Interviewer: A phenylalanine on a loop stands out at this site on our target, an Smr domain-containing protein from Bacillota.

The target sequence is: MVAAVNLEAGMPTVEIALRRLELGLSDARMRHAAAVRLIHGYGSSGRGGAIHDGVHSHLARMKSQGKIREFVPGEEFSPFSQQARNALALCPELSRDRDFARENRGVTLVVL

The starting binder, a 112-residue nanobody, is: EVQLVESGGGLVQAGGSLRLSCVASGIDFSKNYMAWYRQPPGNERDWVATIRGSRTAYADSVKGRFTVSRDNAKNTLYLQMNSLEPEDTATYYCWDWDNRIWGQGTLVTVSS

Predicted starting complex, target first:
Amino acid sequence: MVAAVNLEAGMPTVEIALRRLELGLSDARMRHAAAVRLIHGYGSSGRGGAIHDGVHSHLARMKSQGKIREFVPGEEFSPFSQQARNALALCPELSRDRDFARENRGVTLVVL
Amino acid sequence: EVQLVESGGGLVQAGGSLRLSCVASGIDFSKNYMAWYRQPPGNERDWVATIRGSRTAYADSVKGRFTVSRDNAKNTLYLQMNSLEPEDTATYYCWDWDNRIWGQGTLVTVSS
Repeated sequence: MVAAVNLEAGMPTVEIALRRLELGLSDARMRHAAAVRLIHGYGSSGRGGAIHDGVHSHLARMKSQGKIREFVPGEEFSPFSQQARNALALCPELSRDRDFARENRGVTLVVL
Repeated sequence: EVQLVESGGGLVQAGGSLRLSCVASGIDFSKNYMAWYRQPPGNERDWVATIRGSRTAYADSVKGRFTVSRDNAKNTLYLQMNSLEPEDTATYYCWDWDNRIWGQGTLVTVSS
């Protein structure tokens, strides 16, 4: 099961978005979700959004701390990316996820 | 029934070349993410290469020596292996990411 967590509603600061991320991951773990789709958006001008960048930096730290097993930026969510191949090995159903191979910069997949 | 059947493996001296084939039946994989993996004796399967359309990616250990390609009319995936090293000894599997199906494997043994 892939849970969804909306980080961007109400146009929050990066700090608020990251708090929503932490709470959403905690809730997903309690519900025994295998993976989480974080919905954080990407700048309308095509530039990287502050939330997008902040989420990825935070997830990288969480992975290094062993708090998550892997994460995959939506733009890297295909078998050409090592992060994606790692995630798919851990959670094979992600290959059928709606964002698989879509290069959707507004989402990030997390394997718990 | 969808099947992937590898062939072309065998014994070859270091520095030699082999070309592996993977014939798909029961499905048109022309738009699929197809891959080669290998499993060295006593080890886990390792990613070798991914192809979709004209886009390819390779593991660092095989870059410049291996080339993945496909013939859509024959529904066949190829792996051209040049400058083979004893460390390339493994059972080689083709993998369809879209259908999540493995072939049965073909053994490549590289002697020094």

How do they meet?

Designer: That phenylalanine is target F80, surrounded by binder Y33 in the CDR1 loop and T50, R52, R55 and A57 in CDR2. Binder W97 and R100 in CDR3, with framework W47, reach helical parts of the target. Numbering is sequential along each chain, not by an antibody scheme. Nothing here is measured: the structures are predicted, and each effect is judged from the modelled interface.

Interviewer: What happens with T50->R and R100->S in the binder?

Designer: T50 rests against target P79 and F80 and hydrogen bonds to the P79 backbone. R100 bonds to the backbone of target P92, near the like-charged R96. Computed binding goes down sharply, and no reliable pose emerges. Arginine may be too long for the threonine's place, though either substitution could be responsible.

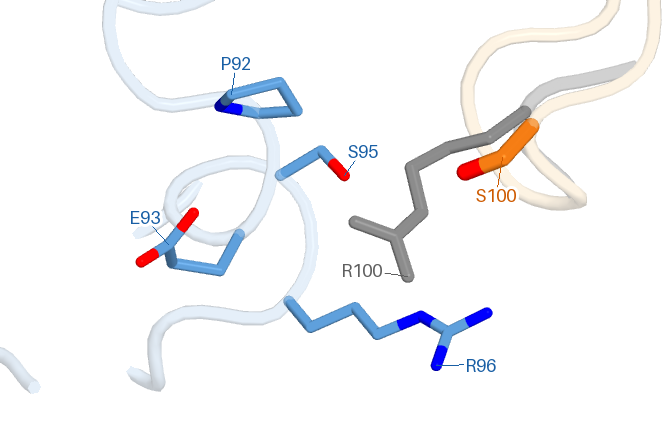
R100->S is overlaid on the parent pose near target P92, E93, S95 and R96, with the old side chain gray, the new one orange and the target blue. Here and below, any dashes link polar atoms that lie close in one sampled model; the text goes by what most predictions agree on, which may be fewer bonds.

Interviewer: And Y33->R with T50->S?

Designer: Y33 lies against target S78, P79, F80 and A101, sharing P79 and F80 with T50. This variant is predicted to bind far more weakly and cannot be placed with confidence. Serine keeps a hydroxyl, but losing both a ring and a methyl group probably strips away useful nonpolar surface.

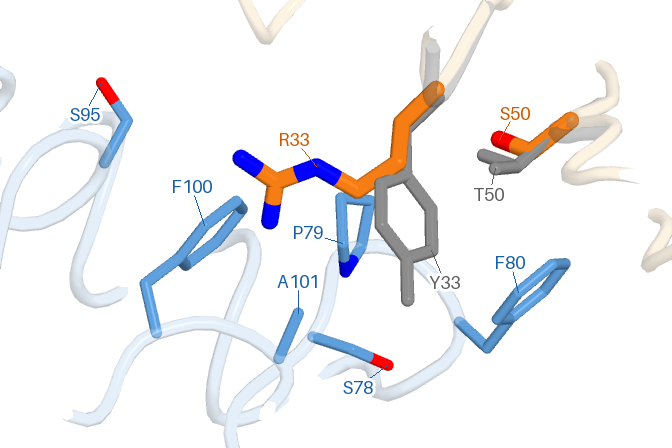
Y33->R and T50->S are overlaid on the parent pose around target P79, F80 and A101.

Interviewer: What about M34->L, R52->G and W97->Y?

Designer: M34 has no steady target contact, R52 meets target F80, and W97 spans target P79, R85 and L88. Together the substitutions are expected to hurt badly. The pose is uncertain, so the cause is too, although glycine removes a side chain that covers F80.

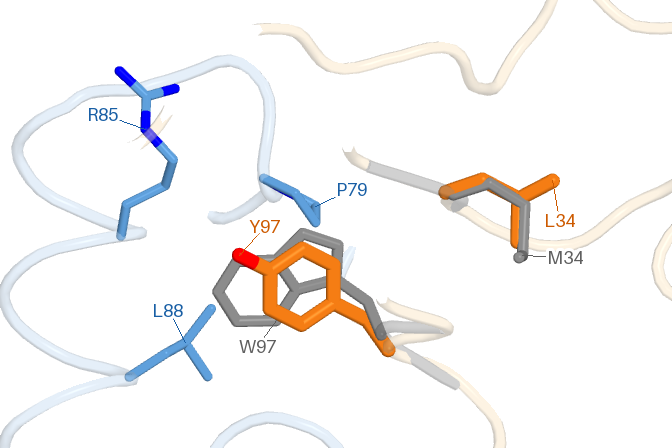
W97->Y and M34->L are overlaid on the parent pose, with target P79, R85 and L88.

Interviewer: How do R55->F and T56->W fare?

Designer: In CDR2, R55 leans on target F80, which T56 only grazes. Computed binding goes down. The new rings meet F80 much as the old residues do, while binder T50 loses its hydrogen bond to target P79. The added bulk may disturb how CDR2 sits.

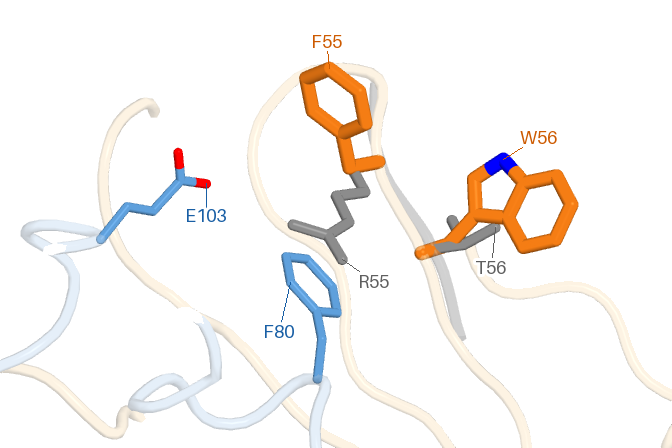
R55->F and T56->W appear with target F80 and E103.

Interviewer: What do Y33->F and A57->K do?

Designer: Y33 covers target S78, P79, F80 and A101, and A57 touches F80. The variant is predicted to bind more tightly and becomes the parent sequence. F33 keeps those contacts and adds target F100, while K57 stays against F80. A less polar ring may suit this patch, but the longer lysine could also contribute.

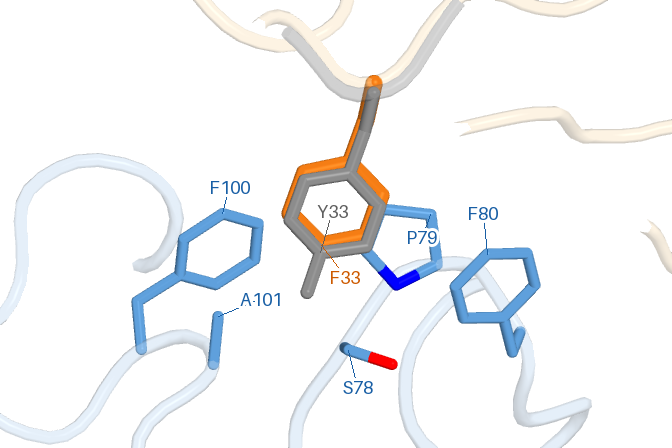
Y33->F is shown among target S78, P79, F80, F100 and A101.

Interviewer: From there, what about T50->M and R55->M?

Designer: Both old residues touch target F80, and T50 also holds the P79 backbone. Computed binding goes down steeply, leaving no dependable pose. Methionine cannot replace the threonine's hydroxyl, which is one plausible cause.

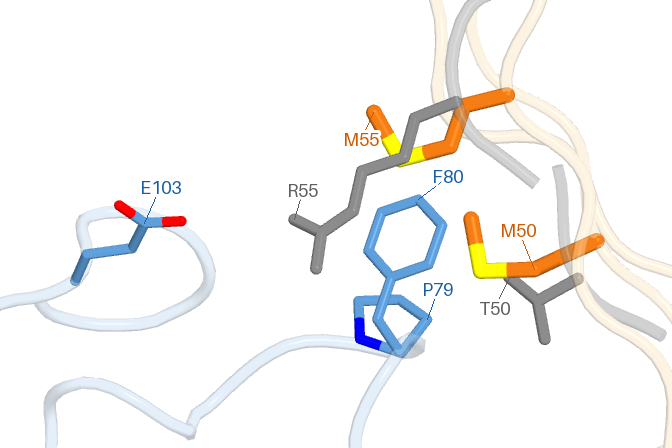
T50->M and R55->M appear with target P79, F80 and E103.

Interviewer: And F33->V with T50->P?

Designer: F33 bridges the target loops bearing F80 and F100, while T50 bonds to target P79. The pair is expected to hurt greatly. The pose shifts: both new residues touch only P79 and F80, the hydrogen bond disappears, and binder W97 trades target R85 for S95 and F100. The ring and hydroxyl probably help position the nanobody.

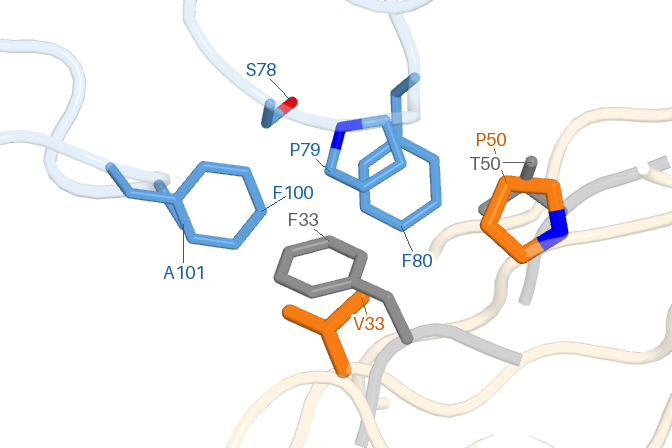
F33->V and T50->P are shown with target S78, P79, F80, F100 and A101.

Interviewer: What comes of F33->Y, R55->G and R100->G?

Designer: F33 and R55 both meet target F80, and R100 bonds to target P92. Predicted binding is much weaker, with no trustworthy placement. The glycines remove side chains from separate parts of the interface and may also loosen their loops.

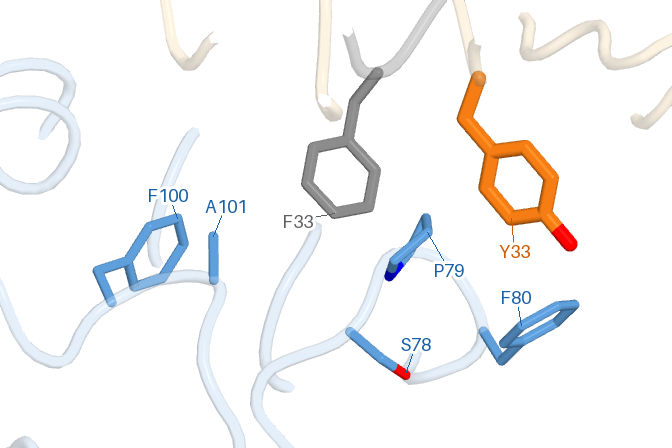
F33->Y is drawn beside target S78, P79, F80, F100 and A101.

Interviewer: Suppose F33->Y comes with T56->F instead?

Designer: F33 reaches from target F80 to F100, whereas T56 just brushes F80. Computed binding goes down. Here Y33 misses target F100, and F56 gains no real contact. Either the restored hydroxyl or the unused bulk could account for it.

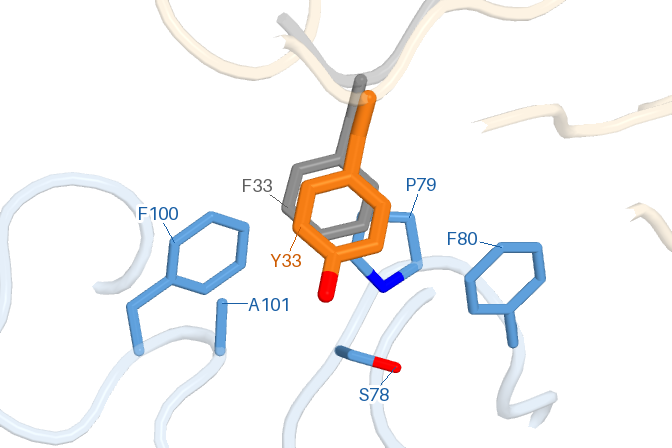
F33->Y appears against target P79, F80, F100 and A101.

Interviewer: How about W97->L and R100->M?

Designer: W97 sits against target P79, R85 and L88, and R100 bonds to target P92. This variant is predicted to bind far more weakly. Its pose is unresolved, but leucine may be unable to cover the surface that a flat ring does.

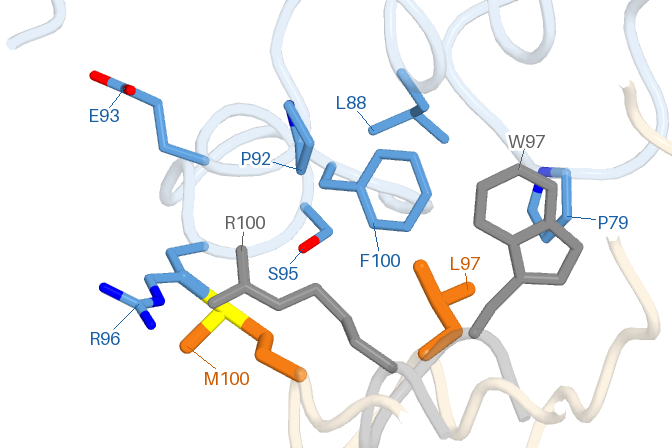
W97->L and R100->M are shown near target P79, L88, P92 and R96.

Interviewer: And R55->V with W97->G?

Designer: R55 flanks target F80, and W97 connects target P79 with the helix carrying L88. Computed binding goes down heavily, without a credible pose. Removing the whole tryptophan side chain probably leaves a gap, though valine may add to the loss.

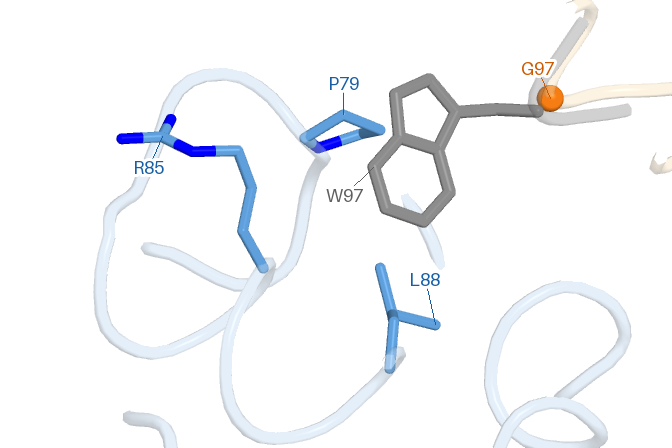
W97->G is overlaid on the parent pose beside target P79, R85 and L88.

Interviewer: What of R52->V, W97->L and R100->W?

Designer: Their target partners include F80 for R52, L88 for W97 and P92 for R100. The combination is expected to hurt severely, and its placement is uncertain. Leucine at 97 again accompanies a loss, suggesting a need for a ring without isolating it.

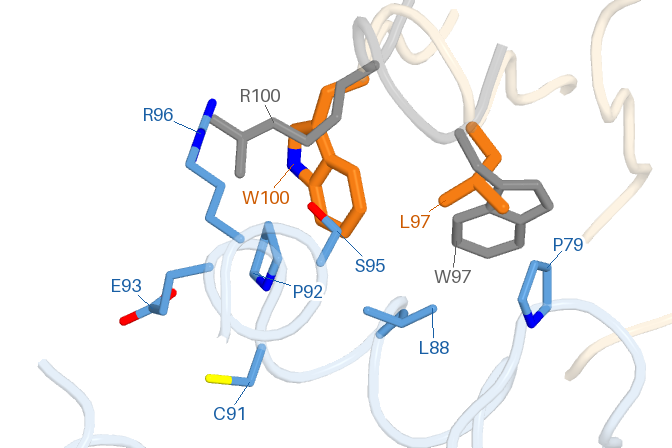
R100->W and W97->L appear near target P79, L88, P92, E93 and R96.

Interviewer: What happens with F33->Y and W97->F?

Designer: F33 lies across the target's F80 and F100 loops, and W97 meets target P79, R85 and L88. Computed binding is about unchanged, so the parent sequence stays. Both new rings keep their partners, including target F100 for Y33. A smaller aromatic seems sufficient at 97, although opposing effects could be cancelling.

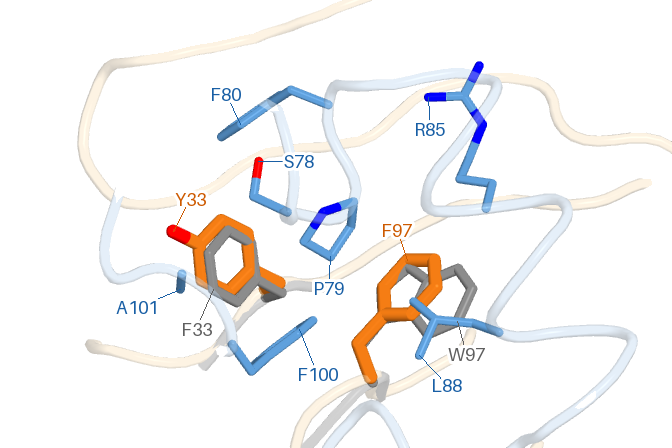
F33->Y and W97->F are shown with target P79, F80, R85, L88 and F100.

Interviewer: And F33->H, I51->V and K57->L?

Designer: F33 and K57 press against target F80, while I51 in CDR2 hardly reaches it. The variant is predicted to bind much more weakly, with no clear pose. Histidine may be too polar for this patch, but its effect cannot be separated from the others.

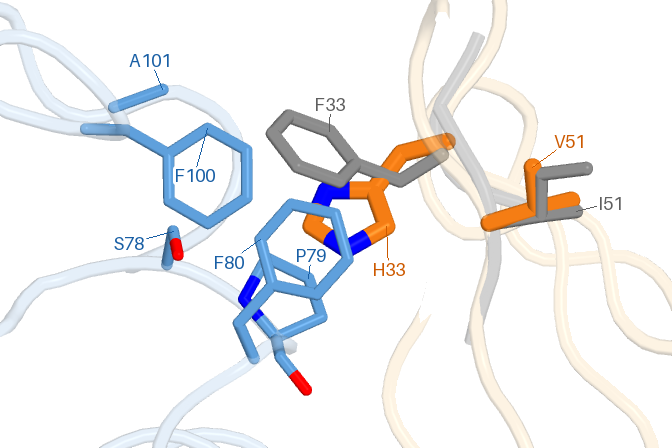
F33->H and I51->V are overlaid on the parent pose near target P79, F80 and F100.

Interviewer: How do F33->L and K57->R compare with the parent sequence?

Designer: Both old residues touch target F80, with F33 also covering S78, P79, F100 and A101. Computed binding goes down a long way, and no reliable pose remains. Since 33 stays hydrophobic and 57 stays positive, shape probably matters at one or both.

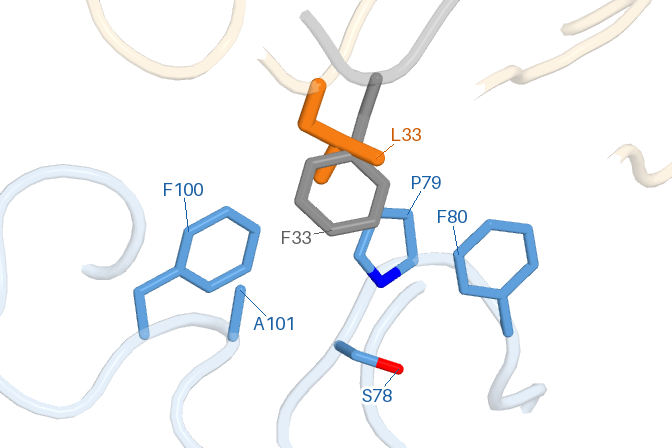
F33->L is drawn among target S78, P79, F80, F100 and A101.

Interviewer: What about F29->I with W97->F?

Designer: F29 in CDR1 makes no lasting target contact, and W97 touches target P79, R85 and L88. These substitutions are expected to help, and both enter the parent sequence. F97 keeps the same partners and I29 still has none, so the contacts do not explain the gain.

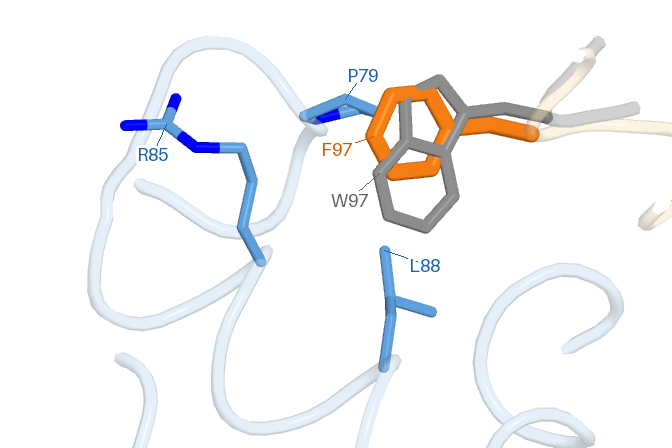
W97->F appears beside target P79, R85 and L88.

Interviewer: And T50->L, R52->N and R100->Y?

Designer: T50 bonds to target P79, R52 meets target F80, and R100 now simply rests on target P92, still near R96. Predicted binding is far weaker, and the nanobody has no convincing placement. Losing the threonine's hydrogen bond is one possible reason among several.

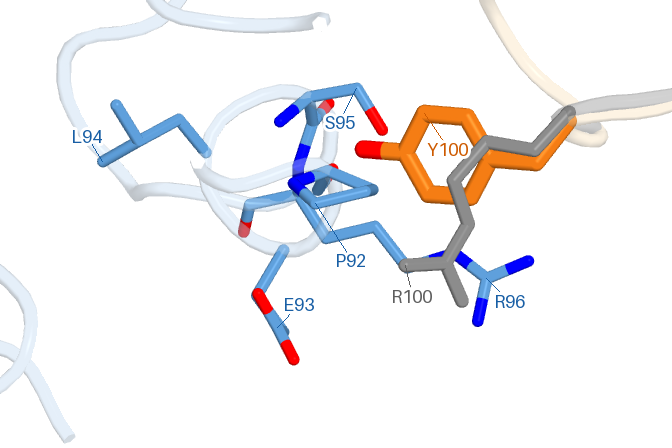
R100->Y is overlaid on the parent pose near target P92, E93, S95 and R96.

Interviewer: What do K31->N, D98->E and R100->I do?

Designer: K31 in CDR1 has no steady partner, D98 in CDR3 skims target S95 and R96, and R100 lies on target P92 near R96. Computed binding goes up, making this the parent sequence. N31 remains without a partner, E98 reaches target F100, and I100 fits against target P92, E93 and R96. The backbone of binder F97 also gains a hydrogen bond to target S95. Relief of charge repulsion and closer packing are both plausible, with no single substitution isolated.

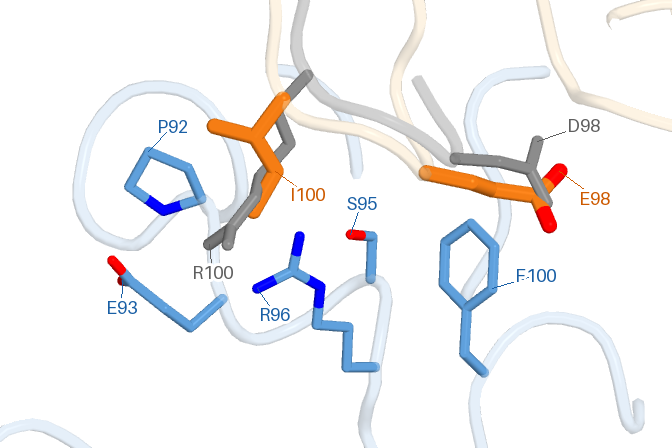
R100->I and D98->E are shown with target P92, E93, S95, R96 and F100.

Interviewer: How about F33->Y, T50->N and R52->F?

Designer: All three old residues touch target F80, and T50 bonds to P79. The variant is predicted to bind far more weakly. The new residues keep their contacts, even the hydrogen bond, but binder F97 loses target R85 while binder K57 comes near that arginine's positive charge. The cost may therefore arise away from the substitutions themselves.

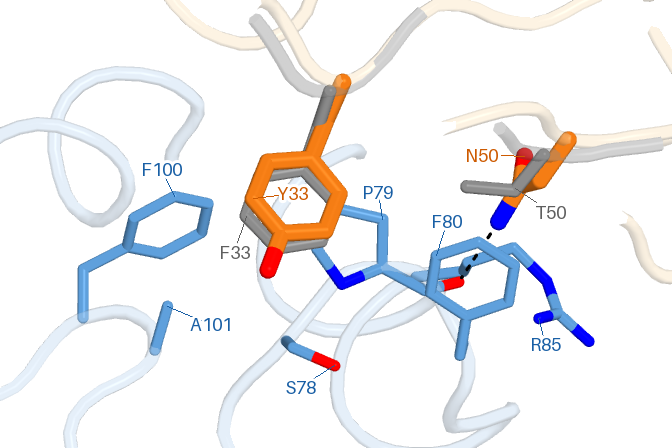
F33->Y and T50->N appear with target P79, F80, R85 and F100.

Interviewer: Which design comes out best overall?

Designer: The one carrying F29->I, K31->N, Y33->F, A57->K, W97->F, D98->E and R100->I. It is predicted to bind far more tightly than the start, through a confidently modelled interface in which K57 also hydrogen bonds to the backbone of target F80.

Its sequence is: EVQLVESGGGLVQAGGSLRLSCVASGIDISNNFMAWYRQPPGNERDWVATIRGSRTKYADSVKGRFTVSRDNAKNTLYLQMNSLEPEDTATYYCWDFENIIWGQGTLVTVSS

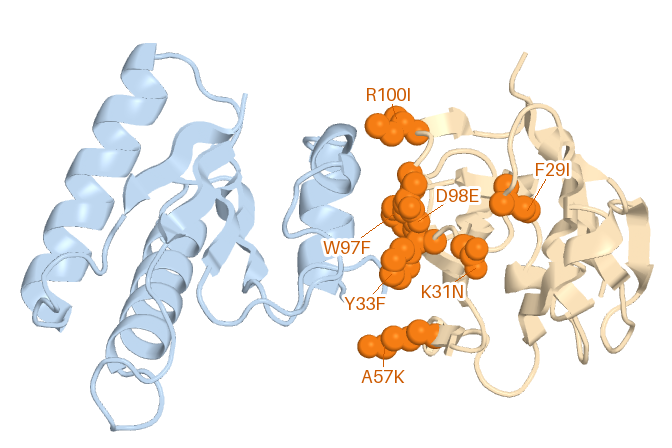
The final complex shows the target in pale blue and the binder in pale orange, with side chains that differ from the start as orange spheres.

Interviewer: So what does this target want from a binder?

Designer: The predictions favor enclosing target P79 and F80, using an aromatic ring at binder 33, preferably phenylalanine, a small hydrogen-bonding threonine at 50, and the long side chains of R52, R55 and K57. They favor another aromatic at 97 against target P79, R85 and L88, with binder W47 also on R85. Beside target R96 they favor an uncharged isoleucine at binder 100, together with E98 reaching target F100.

Because the substitutions come in groups, each preference is an inference. Still, the predictions argue against replacing T50, putting aliphatic or basic residues at 33, removing the ring at 97, adding bulky rings at 56, or giving up the arginines around target F80.